The target is a DUF3108 domain-containing protein from the bacterial candidate phyla, possibly a single domain of it, and the binder is a nanobody. All structures and binding effects described here are computed, not measured. Residues are numbered sequentially along each chain, without an antibody numbering scheme.

Target sequence: MRRARSCRWWFSVLAAALSLTWISPLDALLLTLTPRDRDEAMRAGRRSVFDESWGGEWRVDAGAGQAVTVMTPFHRLALAARNSAFQDRELKPRDVEALLKEQTGRLVFWATLRGRRVDFARYYVPALVAGREEIKASFSQNERTALRDEGGQYTARCQYVFPMESLDPRATVTLLVRDAEEQVVAKFTVDLSAMR

Starting nanobody: QVQLQESGGGLVQAGGSLRLSCAASGRIFNITREGWFRQAPGKEREFVAAIRVSDGSTNYADSVKGRFTISRDNAKNTVYLQMNSLKPEDTAVYYCAAETRLFFYILYIYWGQGTQVTVSS

Here is the predicted structure of the unmutated complex.
Amino acid sequence: MRRARSCRWWFSVLAAALSLTWISPLDALLLTLTPRDRDEAMRAGRRSVFDESWGGEWRVDAGAGQAVTVMTPFHRLALAARNSAFQDRELKPRDVEALLKEQTGRLVFWATLRGRRVDFARYYVPALVAGREEIKASFSQNERTALRDEGGQYTARCQYVFPMESLDPRATVTLLVRDAEEQVVAKFTVDLSAMR
Amino acid sequence: QVQLQESGGGLVQAGGSLRLSCAASGRIFNITREGWFRQAPGKEREFVAAIRVSDGSTNYADSVKGRFTISRDNAKNTVYLQMNSLKPEDTAVYYCAAETRLFFYILYIYWGQGTQVTVSS
């Protein structure tokens, strides 16, 4: 939902009473979750259970079967709530606190990468480009032995973690993946303003 | 990628029984849990029953406990819902669902197309 900036008259004053029933702006990346943000994430997750396509807000496809899922604090909590709805139970406050403690301050990329060798991703090194700055991962884990698919290619699952504190939550950033020869082998353009 | 095919729906009198089946195909080795949901006209889809593939443990919605039984044939990759002592309020479209693991905590849920169960009074 978006706020109407052109409404500086009586309607803006009514909207400033902020029982926002109409339109909120597209929320940019939330660096920390307020209690209201937590409630909204859990609600979004629960509502999404029956939607197989849910999660597109955080998915970036780079073609050729390669994609990343971006894990933000909001997405992590929403996903947990979605998964718990399949079990007909609610997340306990203790579980919410534990997962947010691990996730807050971190931007996590779960990458699905493809290559032609069983060990193709073993030595991949990620980097996150934000403006003129190249940020190193704080944690990187590549799947050592990739799974062969029907087409004879291999799929590796990789986790890349970056510090989130210095990021502009409305920026576009680029995840680069380089091989052992420092060649860029995957590139994902991530619009932080389009995800919570 | 998991495909789910339901069968066994139909019309049954109150107090009767019906057995639903759901066959899974595709990338089935990633399935961690299978289950059933239902949606009555004008209502939200609700959980009915689930079974964990790894150990066969089950859980049920309160409204069906003691009447419905979920089971799985691992060799056929097929999950069943035995519905006994059916009531008119069990009338719904029944959906098979499969929970799959993509990453450690990233799980996807795949859905069947649904099968109609109608319980006449």

The starting design binds mainly through CDR3 and its framework. In CDR3, Phe103, Tyr105 and Ile106 gather around the target's Trp110, which lies on a strand. The target's helical Phe86 is surrounded by the binder's Arg33, Phe37, Phe47, Ala97, Glu99 and Ile109. Nearby, framework residues Phe37, Arg45 and Trp111 cover the target's Phe50. Each trial is compared with the baseline, the best design so far, which at first is this one.

Trial 1 combines A97L and F103T in CDR3, and the predicted effect is strongly negative. In the baseline, Ala97 rests against the target's Phe86, and Phe103 against its Trp110 and Arg157. The variant has no reliable modelled pose. Leucine may crowd the first site, or threonine may be too polar for the second, but the pair cannot be separated.

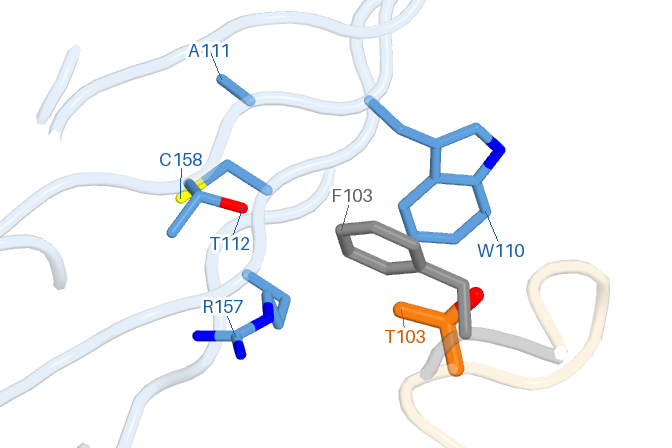
F103T near the target's Trp110 and Arg157, with the old side chain in gray, the new one in orange and target residues in blue. In every panel, a dashed line is a polar contact in that particular model; the text follows the consensus of the predictions, so the two can differ.

Trial 2 makes Y105R, which is predicted to be deleterious. The CDR3 tyrosine packs against the target's Met71, Arg76 and Trp110, hydrogen-bonds to Trp110, and uses its backbone to bond to Asn83. Arginine instead forms a salt bridge with the target's Glu102. The pose shifts, and the binder's Trp111 loses a backbone hydrogen bond to the target's Glu52. The new interactions apparently do not repay those lost.

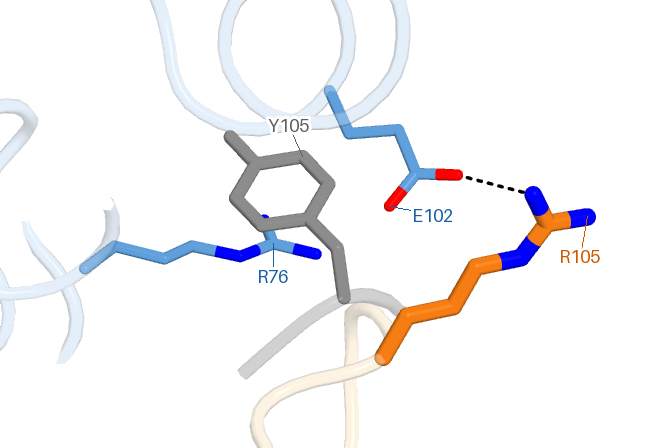
Y105R with the target's Arg76 and Glu102, the old binder laid onto the new pose.

In trial 3, F103L and I109P together are predicted to be severely damaging. They replace CDR3 side chains lying on the target's Trp110 and Arg157, and on its Phe86, respectively, and no convincing complex emerges. Proline restricts the backbone and could distort the loop, though either mutation might be responsible.

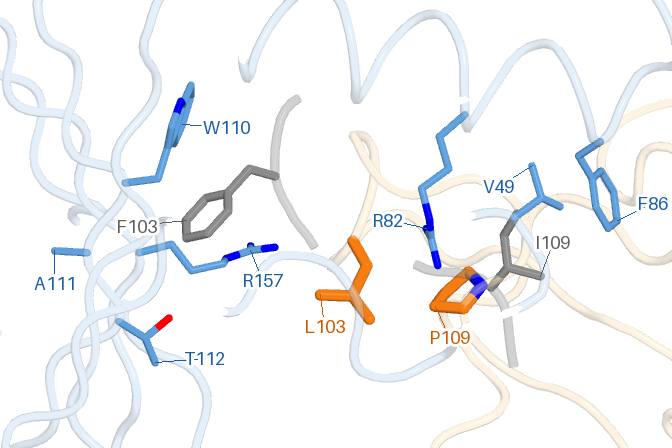
F103L and I109P with the target's Phe86, Trp110 and Arg157, the variant laid onto the earlier design's pose.

Trial 4 introduces Y105V, with a negative predicted effect. Valine still touches the target's Trp110 but gives up the tyrosine's hydrogen bonds and its packing on Met71 and Arg76. The binder's Ile106 also leaves the target's Leu79. A short hydrophobic side chain seems an incomplete substitute, despite some new contacts elsewhere.

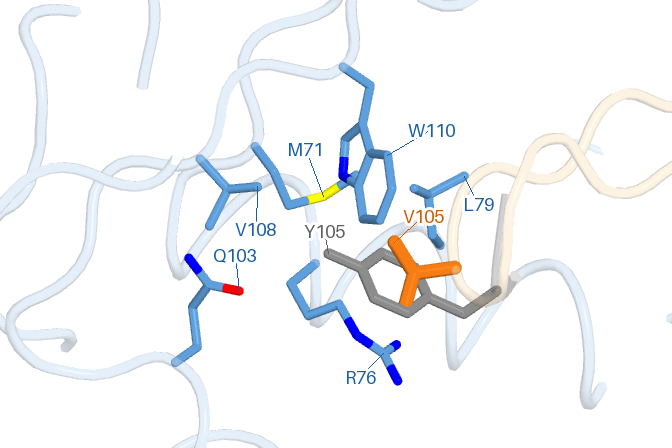
Y105V among the target's Met71, Arg76, Leu79 and Trp110.

Y105E, in trial 5, is predicted to be neutral. Glutamate loses the ring's packing and sits near the like-charged Glu102 of the target, although its backbone hydrogen-bonds to the target's Arg76. The pose shifts, letting the binder's Arg27 form a salt bridge with the target's Glu143. That may compensate, but the same bridge appears with Y105R, so the contacts do not fully explain the result. The baseline keeps its tyrosine.

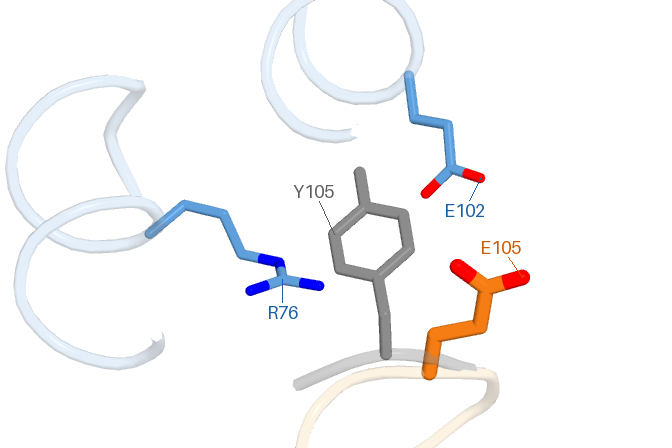
Y105E with the target's Arg76 and Glu102, the old binder laid onto the new pose.

Trial 6 reverses a CDR1 charge with R33E, which is predicted to be tolerated. Arginine lies against the target's Phe86 and Gln87, whereas glutamate reaches only Gln87. Meanwhile the binder's Glu99 gains a hydrogen bond to that glutamine. Gains and losses seem to balance, suggesting that position 33 need not be positive. The mutation is not kept.

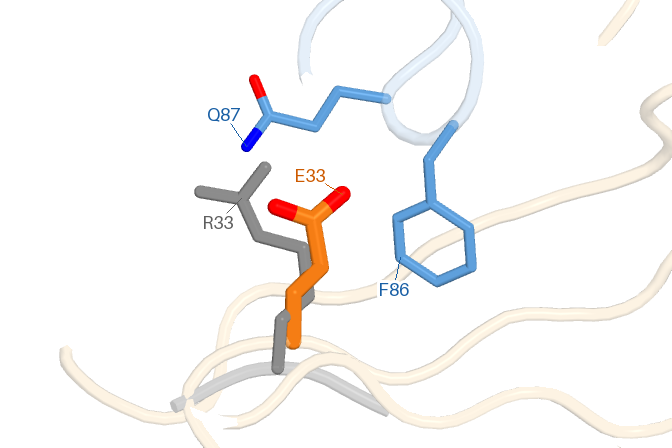
R33E beside the target's Phe86 and Gln87.

For L107E, in trial 7, the predicted effect is strongly negative. The CDR3 leucine lies against the target's Asn83, and with glutamate the binder cannot be placed with confidence. One plausible cause is the cost of partly burying a charge against this helix.

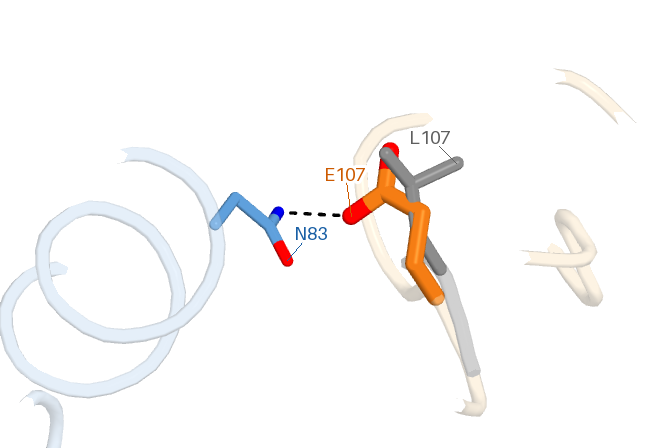
L107E next to the target's Asn83.

Trial 8 makes I109V, which is predicted to be highly deleterious. Ile109 is among the side chains enclosing the target's Phe86. Valine is only one carbon smaller, yet the model no longer settles on a dependable pose. The fit may need isoleucine's full reach, though the contacts alone do not explain so large an effect.

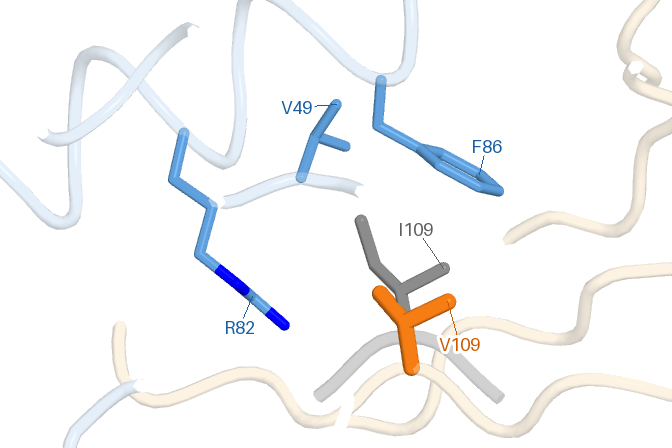
I109V with the target's Val49, Arg82 and Phe86.

In trial 9, Y105W is predicted to be very damaging. Tryptophan remains aromatic but lacks the hydroxyl and is bulkier, and the variant yields no trustworthy pose. The space that tyrosine occupies among the target's Met71, Arg76 and Trp110 may not admit a double ring.

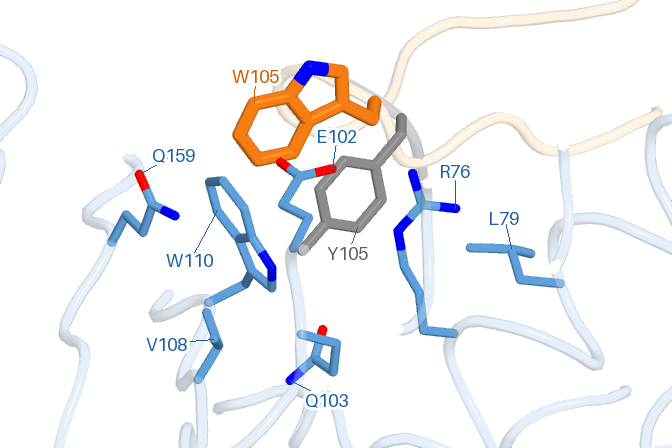
Y105W among the target's Arg76, Leu79, Val108 and Trp110.

Trial 10 brings I106E, and the predicted effect is again strongly negative. This CDR3 isoleucine sits in a largely nonpolar patch formed by the target's Thr69, Met71, Leu79 and Trp110. With glutamate, the placement of the binder becomes uncertain. A carboxylate there would probably shed water without finding a partner for its charge.

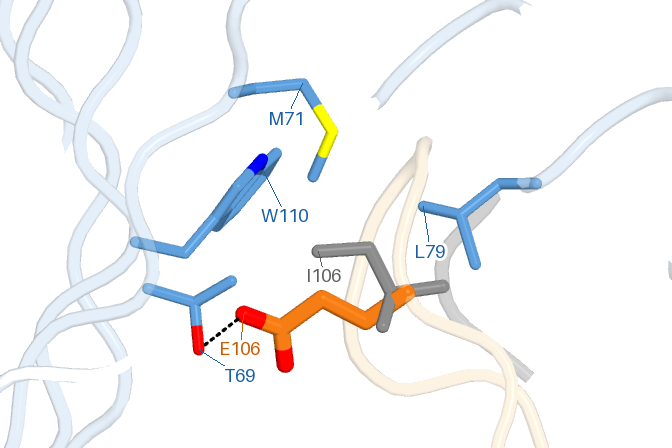
I106E with the target's Thr69, Met71, Leu79 and Trp110.

Y105F, in trial 11, is predicted to be deleterious. Phenylalanine retains packing on the target's Arg76 but loses Met71, Trp110 and the tyrosine's hydrogen bonds. Since only the hydroxyl is removed, that group likely helps seat the ring in this pose.

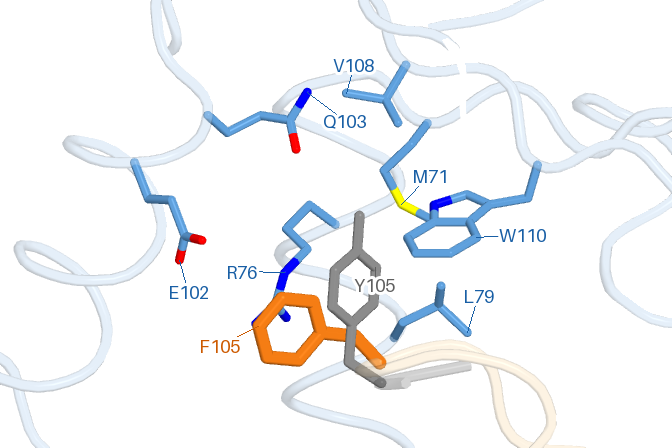
Y105F among the target's Met71, Arg76 and Trp110.

Trial 12 pairs F103V with Y108R, and the combination is predicted to be neutral. Valine preserves the phenylalanine's packing on the target's Trp110 and Arg157. The binder's Tyr108 only grazes the target's Arg59 and Arg82, and its replacement makes no lasting contact. Position 103 thus appears able to do without a ring, at least in this pairing. Neither mutation is carried forward.

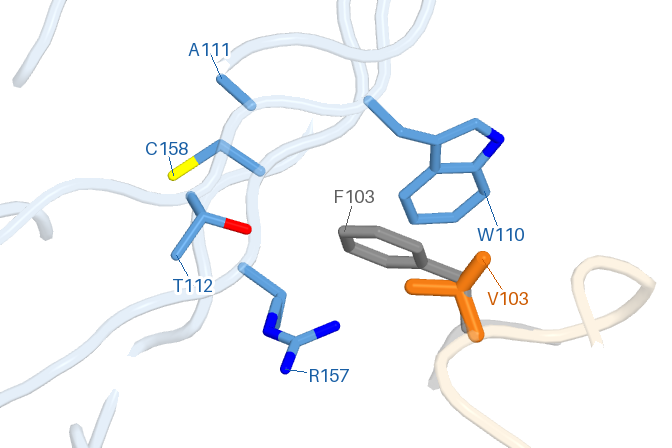
F103V near the target's Trp110 and Arg157.

Trial 13 makes F104S, and the predicted effect is positive. The CDR3 phenylalanine scarcely reaches the target's Trp110, whereas serine packs against it. Removing a large, little-used ring may let the loop settle closer. This variant becomes the baseline.

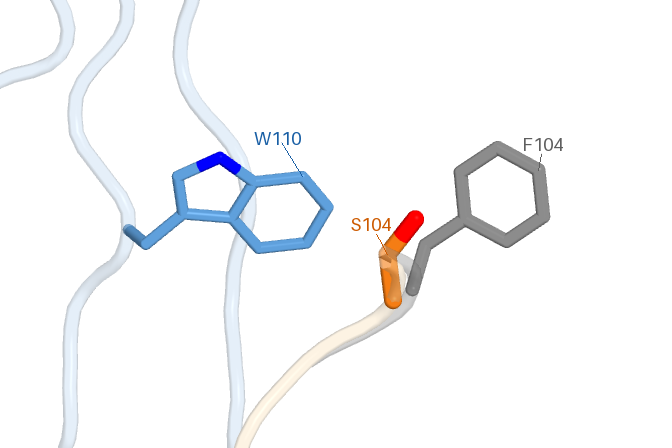
F104S beside the target's Trp110.

In trial 14, F103G is predicted to be severely damaging. Glycine loses the target's Arg157 and only brushes Trp110. The binder's Leu102 now packs on both, but its Tyr105 loses hydrogen bonds to the target's Asn83 and Trp110, along with packing on Leu79. A side chain at 103 probably supports the surrounding loop as well as making its own contacts.

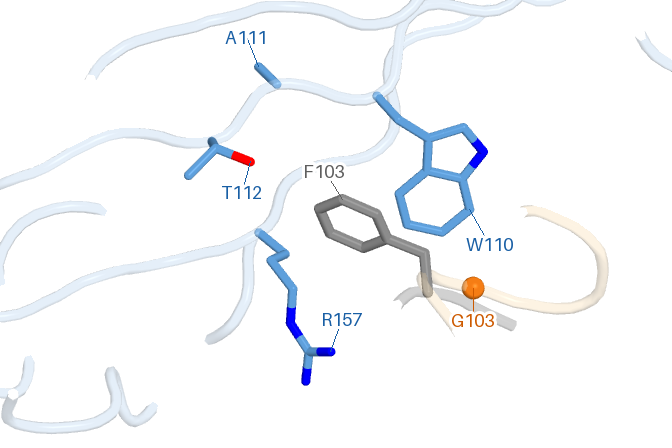
F103G near the target's Trp110 and Arg157.

L107T, in trial 15, is predicted to be beneficial. Where leucine simply lies against the target's Asn83, threonine hydrogen-bonds to it, and its backbone bonds to the target's Arg82. The binder's Arg33 also gains a hydrogen bond to the target's Gln87, and Ile109 reaches the target's Val49. Set beside L107E, this suggests that the site suits a small, uncharged polar group. Thr107 joins Ser104 in the baseline.

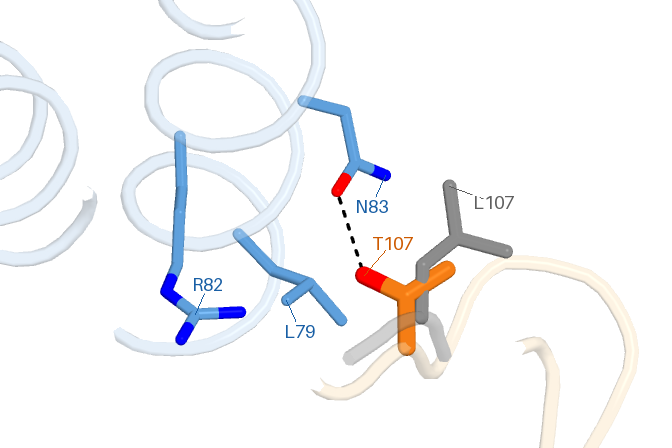
L107T with the target's Leu79, Arg82 and Asn83.

Trial 16 combines R33D and E99L, which together are predicted to be advantageous. Aspartate keeps the packing on the target's Phe86 and Gln87 but loses arginine's hydrogen bond to Gln87, which now bonds to the binder's Arg52. In CDR3, leucine replaces a charged side chain against Phe86, plausibly a better match for an aromatic ring. The binder's Asn59 adds a hydrogen bond to the backbone of the target's Asp88. In exchange, Ile106 loses the target's Thr69 and Met71, and Thr107 its backbone bond to Arg82. Neither mutation can be credited alone, and both enter the baseline.

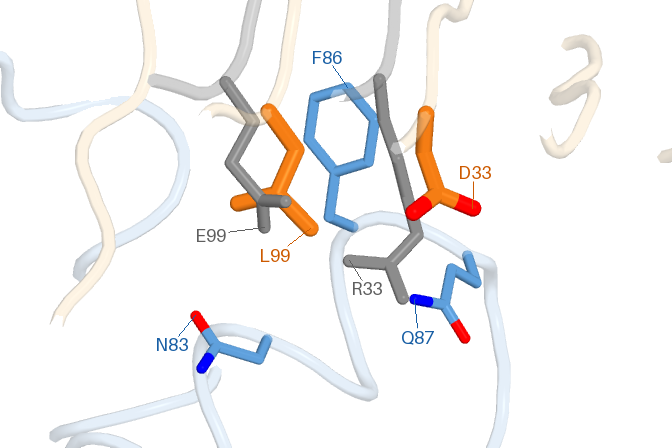
R33D and E99L with the target's Asn83, Phe86 and Gln87.

Trial 17 makes N59D in CDR2, with essentially no predicted effect. Asparagine hydrogen-bonds to the backbone of the target's Gln87 and Asp88. Aspartate, which cannot donate such bonds, forms a salt bridge with the target's Arg89 instead, while the binder's Asp33 and Arg52 lose their hold on Gln87. The exchange appears about even, and Asn59 stays.

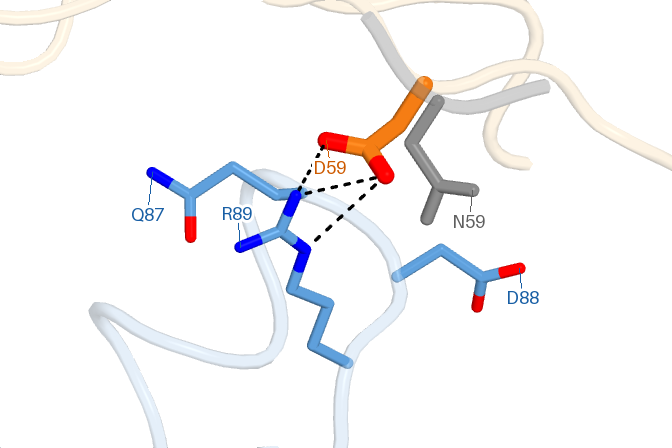
N59D with the target's Gln87, Asp88 and Arg89.

The best design overall is the one from trial 16, carrying R33D, E99L, F104S and L107T. It is predicted to bind far better than the start, and its interface is modelled with confidence.

Final nanobody: QVQLQESGGGLVQAGGSLRLSCAASGRIFNITDEGWFRQAPGKEREFVAAIRVSDGSTNYADSVKGRFTISRDNAKNTVYLQMNSLKPEDTAVYYCAALTRLFSYITYIYWGQGTQVTVSS

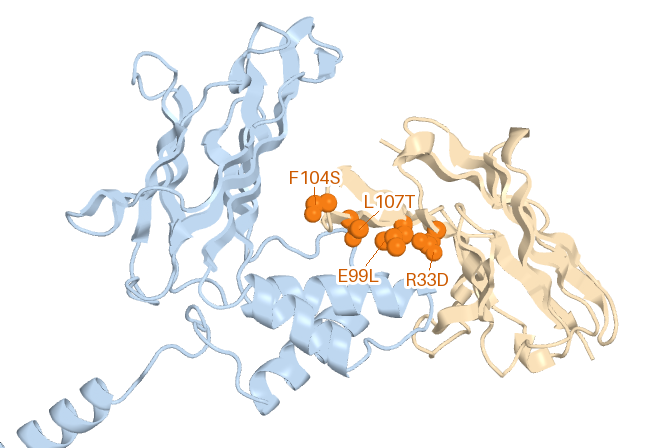
The whole final complex, with the target in pale blue, the binder in pale orange and the side chains that differ from the start as orange spheres.

Against this target, the predictions favor close, mostly nonpolar packing around two aromatic residues, Trp110 and Phe86. At the target's Trp110, they favor a hydrophobic side chain at binder position 103 (phenylalanine, or perhaps valine), a small serine at 104, tyrosine at 105 and isoleucine at 106. No replacement improves on Tyr105, and only glutamate matches it, in a shifted pose. Around the target's Phe86, the preferred design keeps Ala97 and Ile109 and adds Leu99 together with Asp33. Its framework residues Phe37, Arg45 and Trp111 cover the target's Phe50, though no trial tests them.

Along the target's polar stretch from Asn83 to Asp88, the predictions favor hydrogen-bonding partners: Thr107 for Asn83, Arg52 for Gln87 and Asn59 for the loop backbone. They weigh against glutamate at 106 or 107, glycine at 103, tryptophan at 105 and even a modest shortening of Ile109. Trading existing contacts for a salt bridge brings no predicted gain at either 59 or 105.